# Fitting a nanobody to a charged surface of glutathione S-transferase

A surface rich in glutamate and lysine is awkward to bind, because its charges are well solvated and a partner must compensate for the water it displaces. The site considered here, on a glutathione S-transferase from Pseudomonadota, mixed such charges with a few nonpolar residues across helices and loops.

Target sequence: MRPEEKVHQPWLDRQWSKAERALDALNEAPPRLAGKLHAGHLAVAAALGYLNLRFEGKWERGRPKLKRWLKRFEEVHPELAKLLPHE

Starting nanobody: QVQLVETGGGLVQAGGSLRLSCAASGRTFSYLTIAWFRQAPGTEREFVALINVRGSTNYADSVKGRFVISRDNDKNMAYLQMNSLKSEDTAIYYCGARFVLFGSRPRSEDAYSYWGQGTQVTVSS

Predicted structure:
């Protein structure tokens, strides 16, 4: 991770806005769990686990579908959840 | 689904000890963080202790040094050893469980998806 990510507030605000839009899009249409597991499922689960560890789970606010999705992912794939970032 | 059953509650004199057990159903126990919460009459459930999938523990300040949480994954059991009990420890004790990624606040009852029925602990003076 490069130090320059901490040096300019307007740039950091834009990155957070991009992340929030992505989270909102995922909340509207979470990856389907009824099909074959793919890298997208793992990427979303890992990102949410990281946000829970690093940023106190603020992503959950206003995103009930994505919150339910993560709960379901862990119920269906507990072994994968154990291998991803958690605490 | 995970079902949890608490046992080991009872009446004990202040300064005494008691060990609570939490039995879990199913094959997912080793993937769960286990916590104990308690609730006295007229209060909300309060966090007591947790143990995560790696065996790391966390305790409420009010019980630290007196209570020890542990787990036995082979038996699908978690335990709460309660020593030096005080009258203020009187409560219904609940075992809760959550998967490792669910919830950002493991000391909050909202982070837990599965609960037992509770077991009463009464500490007489």

All structures and binding outcomes described here were computed predictions, and none was measured experimentally. Residues are numbered sequentially along each chain, without an antibody numbering scheme. Mutated residues belong to the nanobody and their contact partners to the target. Each trial was compared with the best design so far, the current lead.

## Trial 1: F99G and S113W

Phe99 and Ser113 lay in CDR3 of the starting design, which had no reliable pose from which to read contacts. Together, the mutations were predicted to boost binding and were kept. Trp113 packed against Lys71, Glu74 and Glu75, while Gly99 grazed Glu74. The indole may have supplied a broad packing surface, or glycine may have relieved crowding.

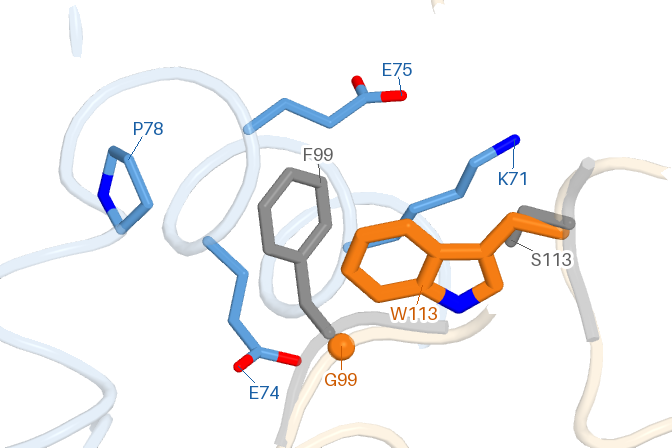
F99G and S113W (old side chains gray, new orange) with target Lys71, Glu74, Glu75 and Pro78 (blue). Only one of the repeated predictions is pictured each time, with dashes for its possible hydrogen bonds; some don't hold up in repeat predictions, and the text doesn't count them.

## Trial 2: Y31K and V53N

Tyr31 in CDR1 rested on Pro78, Glu79 and Lys82, and Val53 in CDR2 on Lys82. Replacing both was predicted to diminish binding greatly. No dependable pose remained, possibly because nonpolar packing was lost and a positive charge approached target Lys82.

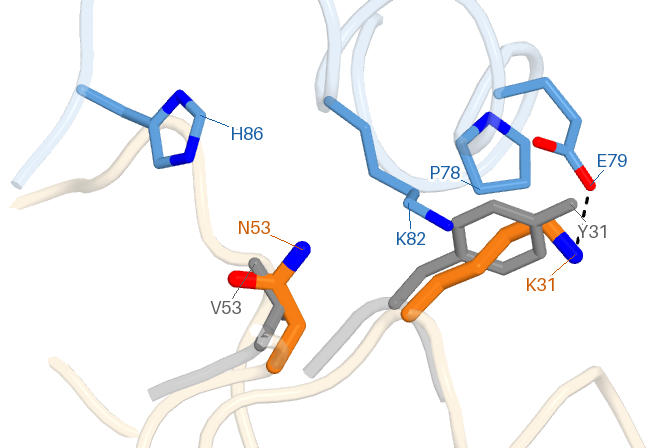
Y31K and V53N with target Pro78, Glu79, Lys82 and His86.

## Trial 3: L101Y and F102D

In CDR3, Leu101 nestled among Leu70, Phe73, Glu74, Ala81 and Leu84, and Phe102 lay against Lys67 and Lys71. Both backbones hydrogen-bonded to Glu74, and that of Leu101 also to target Asn52. Predicted binding diminished sharply, and the nanobody could not be placed reliably. Tyrosine may have been too bulky, and aspartate too polar to replace a packed ring.

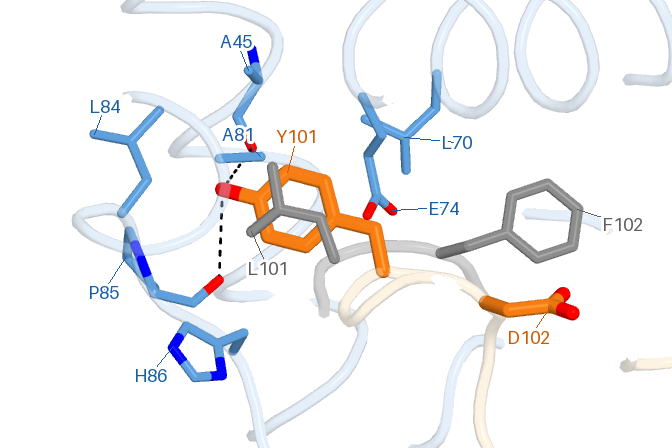
L101Y and F102D with target Leu70, Glu74, Ala81 and Leu84.

## Trial 4: R54N and G103F

Arg54 in CDR2 hydrogen-bonded to the Glu87 backbone, while Gly103 in CDR3 skimmed target Asn52, Glu56, Gly57 and Glu60. The pair of mutations was predicted to diminish binding. Phe103 packed against the first three of those skimmed residues, but Asn54 held no steady contact. The added packing perhaps failed to repay the lost bond.

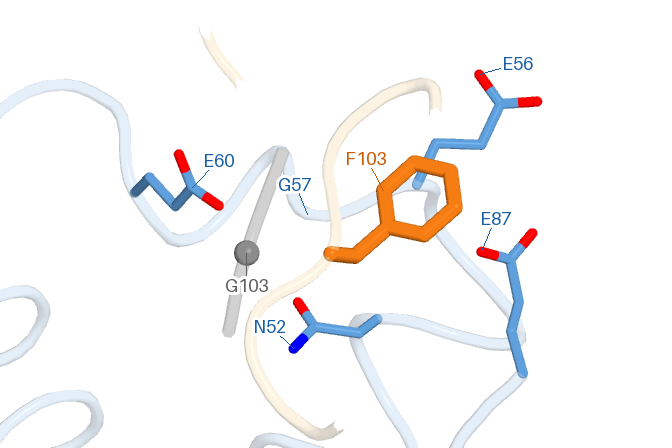
G103F with target Asn52, Glu56, Gly57 and Glu60.

## Trial 5: S104E and Y114W

Ser104 and Tyr114, both in CDR3, hydrogen-bonded to Glu60 and Glu75, respectively. Their replacement diminished computed binding and left the pose uncertain. Glu104 was probably repelled by nearby target carboxylates, and tryptophan lacked tyrosine's hydroxyl.

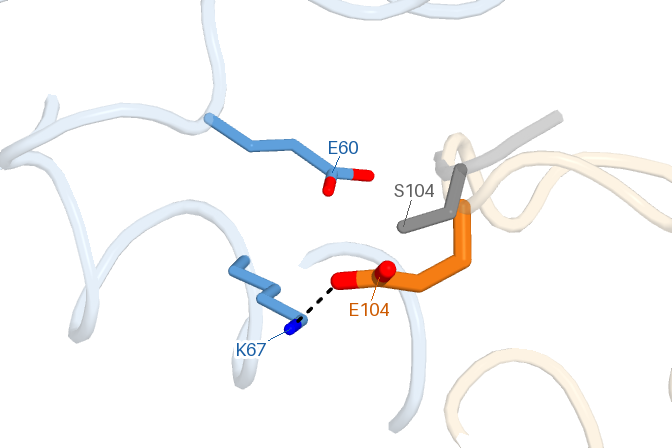
S104E with target Glu60 and Lys67.

## Trial 6: S30D and V100T

Ser30 in CDR1 brushed Lys82. Val100 in CDR3 packed against Ala81 and His86, its backbone bonding to Glu74. The mutations were predicted to diminish binding. Asp30 still only brushed Lys82, while Thr100 traded packing on Ala81 for a hydrogen bond to its backbone. Burying a hydroxyl may have cost more than that bond returned.

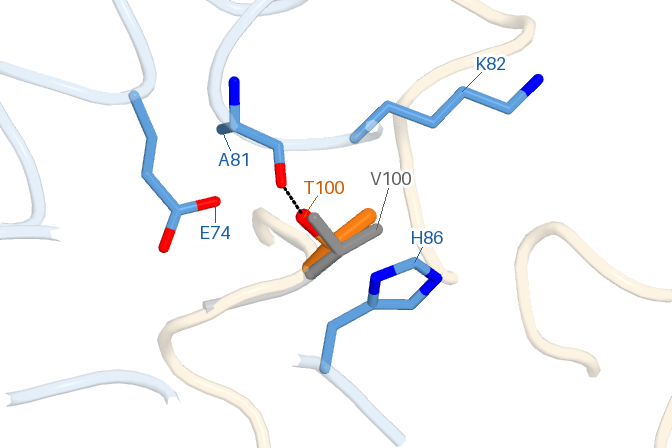
V100T with target Glu74, Ala81, Lys82 and His86.

## Trial 7: V53D and V100F

This trial replaced the valines resting on Lys82 (Val53) and on Ala81 and His86 (Val100). Modelled binding diminished, and no trustworthy pose emerged. Phenylalanine may have overfilled the space, although the aspartate could also have been responsible.

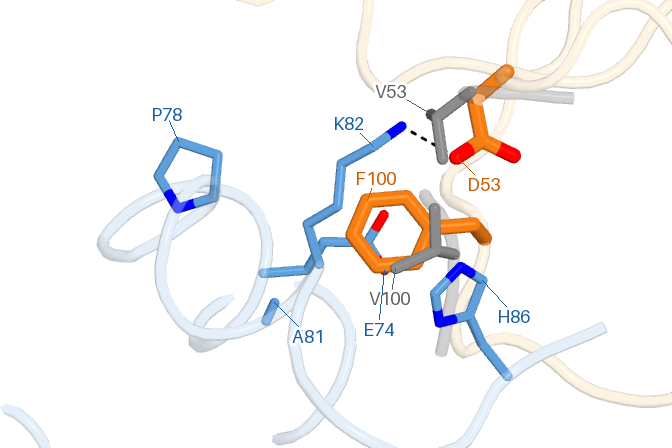
V53D and V100F with target Glu74, Ala81, Lys82 and His86.

## Trial 8: G103I and Y114I

Isoleucine replaced both Gly103, in glancing contact around Glu56 and Glu60, and Tyr114, bonded to Glu75. The prediction was diminished binding, without a settled pose. Isoleucine offered no side-chain hydrogen bond at position 114 and may have restricted the loop at 103.

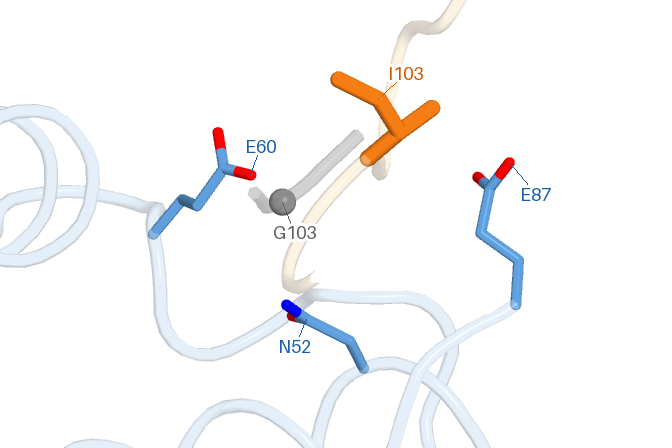
G103I with target Asn52, Glu60 and Glu87.

## Trial 9: N52D and L101A

The nanobody's own Asn52, in CDR2, scarcely reached Glu87, whereas Leu101 sat among Leu70, Ala81 and their neighbours. Mutating both was predicted to diminish binding severely. The pose became unreliable, plausibly because alanine left a cavity and aspartate repelled target Glu87.

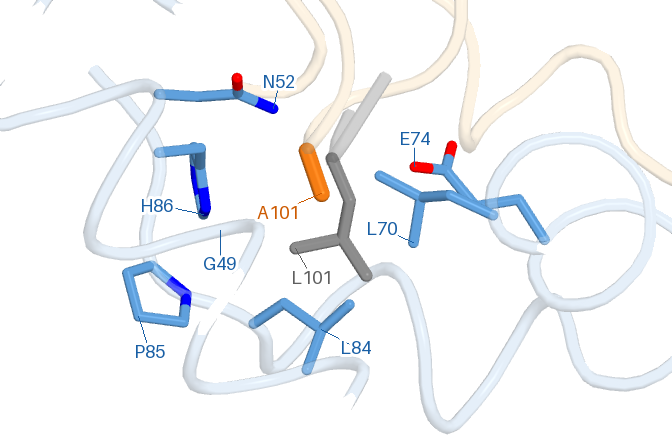
L101A with target Asn52, Leu70, Glu74 and Leu84.

## Trial 10: R54I and L101N

Arg54 bonded to the Glu87 backbone, and Leu101 occupied its largely nonpolar pocket. With these mutations, expected binding diminished steeply and no credible pose was found. Asparagine, although close to leucine in size, was probably too polar, but its effect was not separated from the loss of arginine.

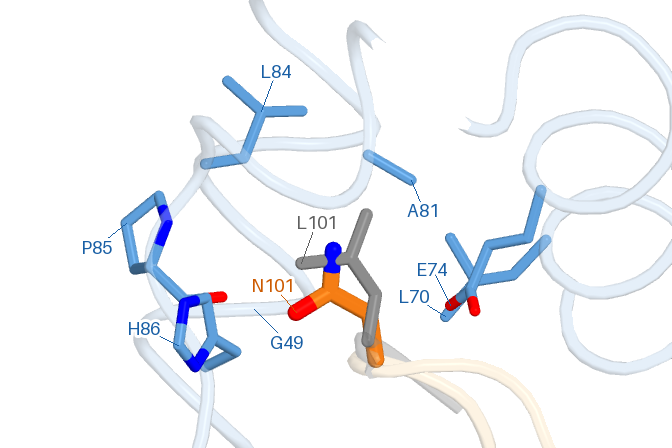
L101N with target Leu70, Glu74, Ala81 and Leu84.

## Trial 11: P106Y

Pro106 in CDR3 made only marginal contact with Glu87. Tyrosine was predicted to boost binding, and this variant became the current lead. Tyr106 packed against Glu60 and hydrogen-bonded to Lys67, suggesting that a ring bearing a hydroxyl suited this charged patch. Elsewhere, nanobody Phe102 gained packing on Trp59 and Leu70, and Arg54 on Glu87. Val53 lost its contact with Lys82, Val100 its contact with Ala81, and Ser104 its bond to Glu60.

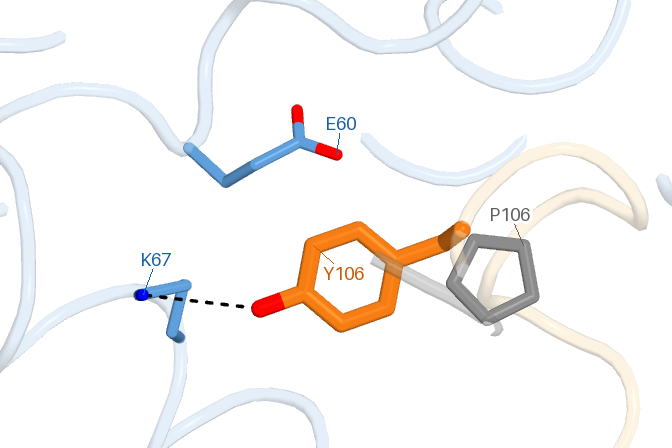
P106Y with target Glu60 and Lys67, the old binder laid onto the new pose.

## Trial 12: A111S

Ala111 in CDR3 lightly touched Lys71. Adding a hydroxyl was predicted to diminish binding. Ser111 had no steady partner, and the packing just gained by nanobody Phe102 and Arg54 disappeared, although other contacts formed. The local contacts did not explain this shift.

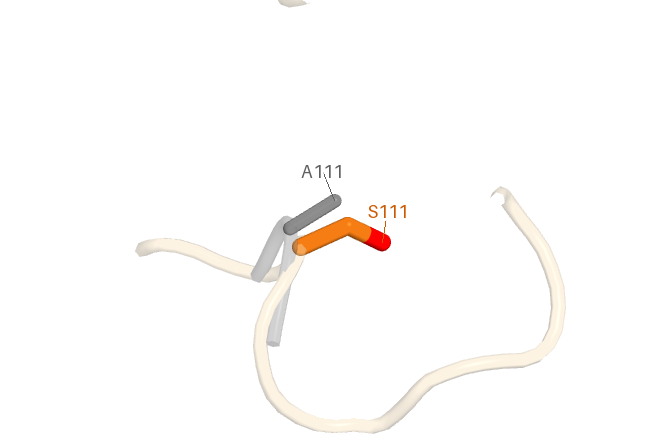
A111S, the old binder laid onto the new pose.

## Trial 13: N52K and R54T

Nanobody Asn52 grazed Glu87, while Arg54 packed against it and bonded to its backbone. The combination boosted predicted binding and was carried forward. Thr54 made no lasting contact, but Lys52 packed against Glu87, which also gained a hydrogen bond from nanobody Thr33 and a salt bridge from nanobody Arg98. Val100 regained Ala81, while Leu101 lost Phe73 and Leu84, and Phe102 lost Trp59. The network around target Glu87 probably outweighed these losses.

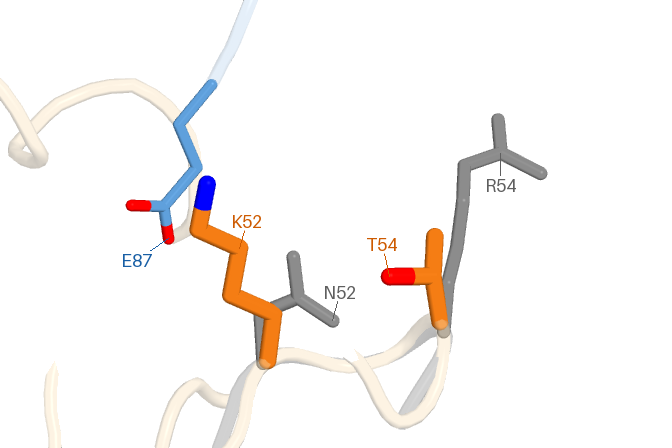
N52K and R54T with target Glu87, the old binder laid onto the new pose.

## Trial 14: G99M and S104E

Gly99 skimmed Glu74 and Glu87, and Ser104 now lay against target Asn52 and Glu56. The mutations were predicted to diminish binding greatly, leaving no reliable pose. Methionine may have crowded the loop, while glutamate again faced an acidic patch.

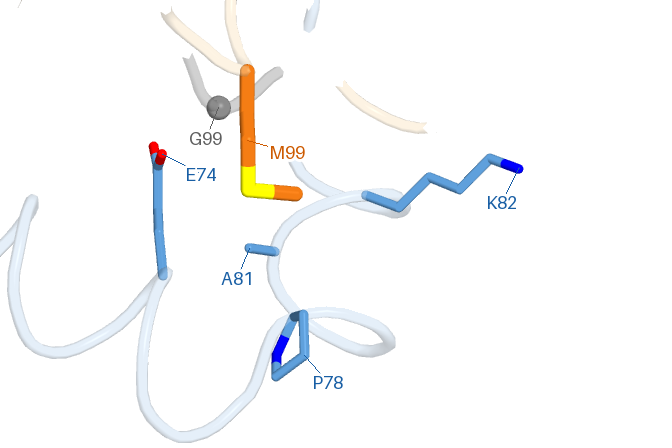
G99M with target Glu74, Pro78, Ala81 and Lys82.

## Trial 15: L101K

In the current lead, Leu101 packed against Leu70, Glu74, Ala81 and His86. Lysine alone sharply diminished modelled binding, and the pose was unresolved. Burying a charge was probably costly. A need for a snug hydrophobic side chain would also fit the tyrosine, alanine and asparagine variants.

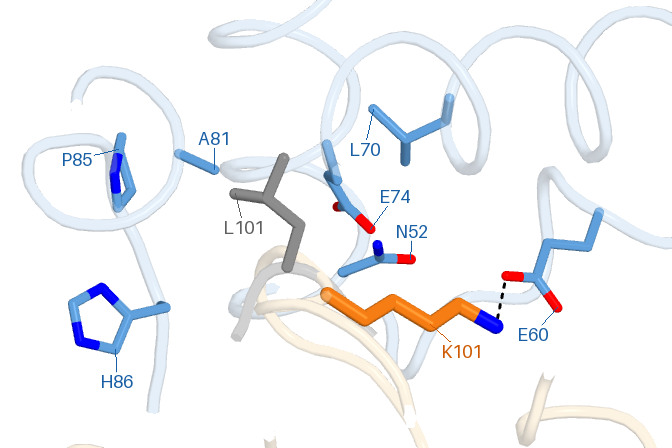
L101K with target Leu70, Glu74, Ala81 and His86.

## Trial 16: T33S and W113S

Thr33 in CDR1 hydrogen-bonded to Glu87, and Trp113 covered Lys71, Glu74 and Glu75. Shrinking both to serine was predicted to diminish binding substantially. Ser33 had no steady contact, Ser113 merely brushed Lys71, and nanobody Val100 lost a backbone bond to Glu87. Despite some new contacts elsewhere, two supports of the interface appeared to have weakened together.

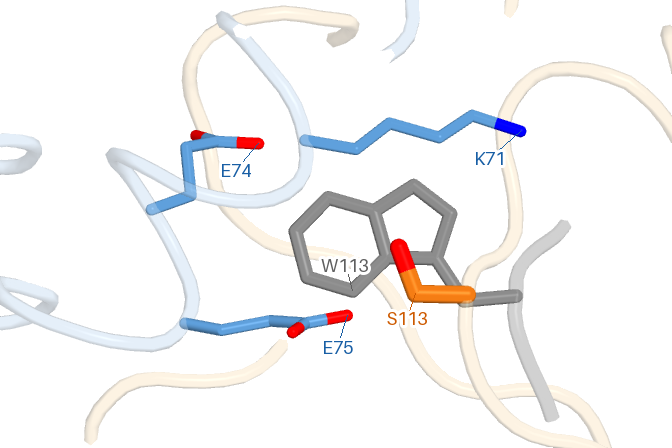
W113S with target Lys71, Glu74 and Glu75.

## Trial 17: Y31I

Tyr31 still lay across Pro78, Glu79 and Lys82. This single mutation greatly diminished predicted binding. Ile31 retained only Pro78, suggesting, in agreement with the earlier lysine variant, that the position needed the breadth of an aromatic ring.

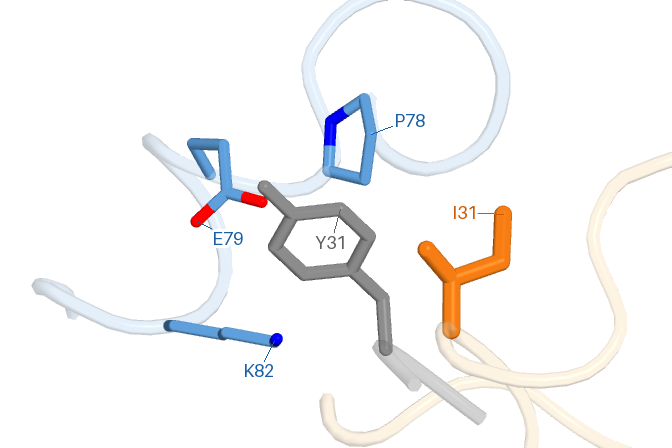
Y31I with target Pro78, Glu79 and Lys82.

## The resulting design and the target's preferences

The best design came from trial 13 and carried N52K, R54T, F99G, P106Y and S113W. Together these were predicted to boost binding greatly over the start, with moderate confidence in the modelled interface.

Final nanobody: QVQLVETGGGLVQAGGSLRLSCAASGRTFSYLTIAWFRQAPGTEREFVALIKVTGSTNYADSVKGRFVISRDNDKNMAYLQMNSLKSEDTAIYYCGARGVLFGSRYRSEDAYWYWGQGTQVTVSS

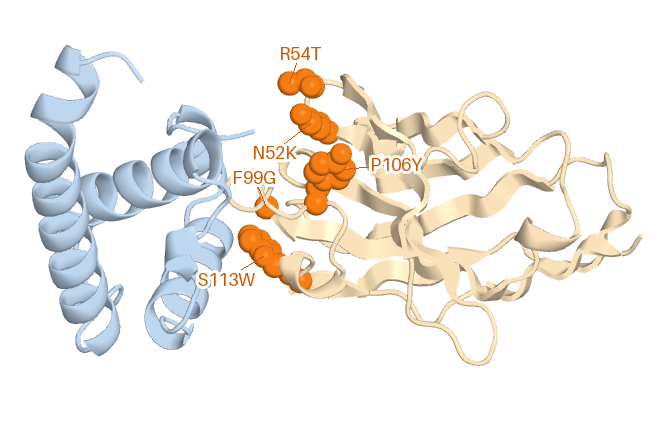
The final complex, with the target pale blue, the nanobody pale orange and mutated side chains as orange spheres.

The predictions favored a hydrophobic CDR3 core of Val100, Leu101 and Phe102 against target Leu70, Ala81 and His86, secured by backbone hydrogen bonds to target Asn52, Glu74 and Glu87. Around it they favored aromatics: Tyr31 across target Pro78, Glu79 and Lys82, Trp113 across Lys71, Glu74 and Glu75, and Tyr114 bonded to Glu75. Tyrosine at 106 helped when introduced, although it was not among the main final contacts. Target Glu87 was best served by the nanobody's polar and basic Thr33, Lys52 and Arg98.

Single mutations argued against lysine at nanobody position 101, isoleucine at 31 and serine at 111. Paired mutations argued, less specifically, against bulk at 99 and 103, a polar or larger residue at 100, a small one at 113, and glutamate at 104 beside the target's own carboxylates.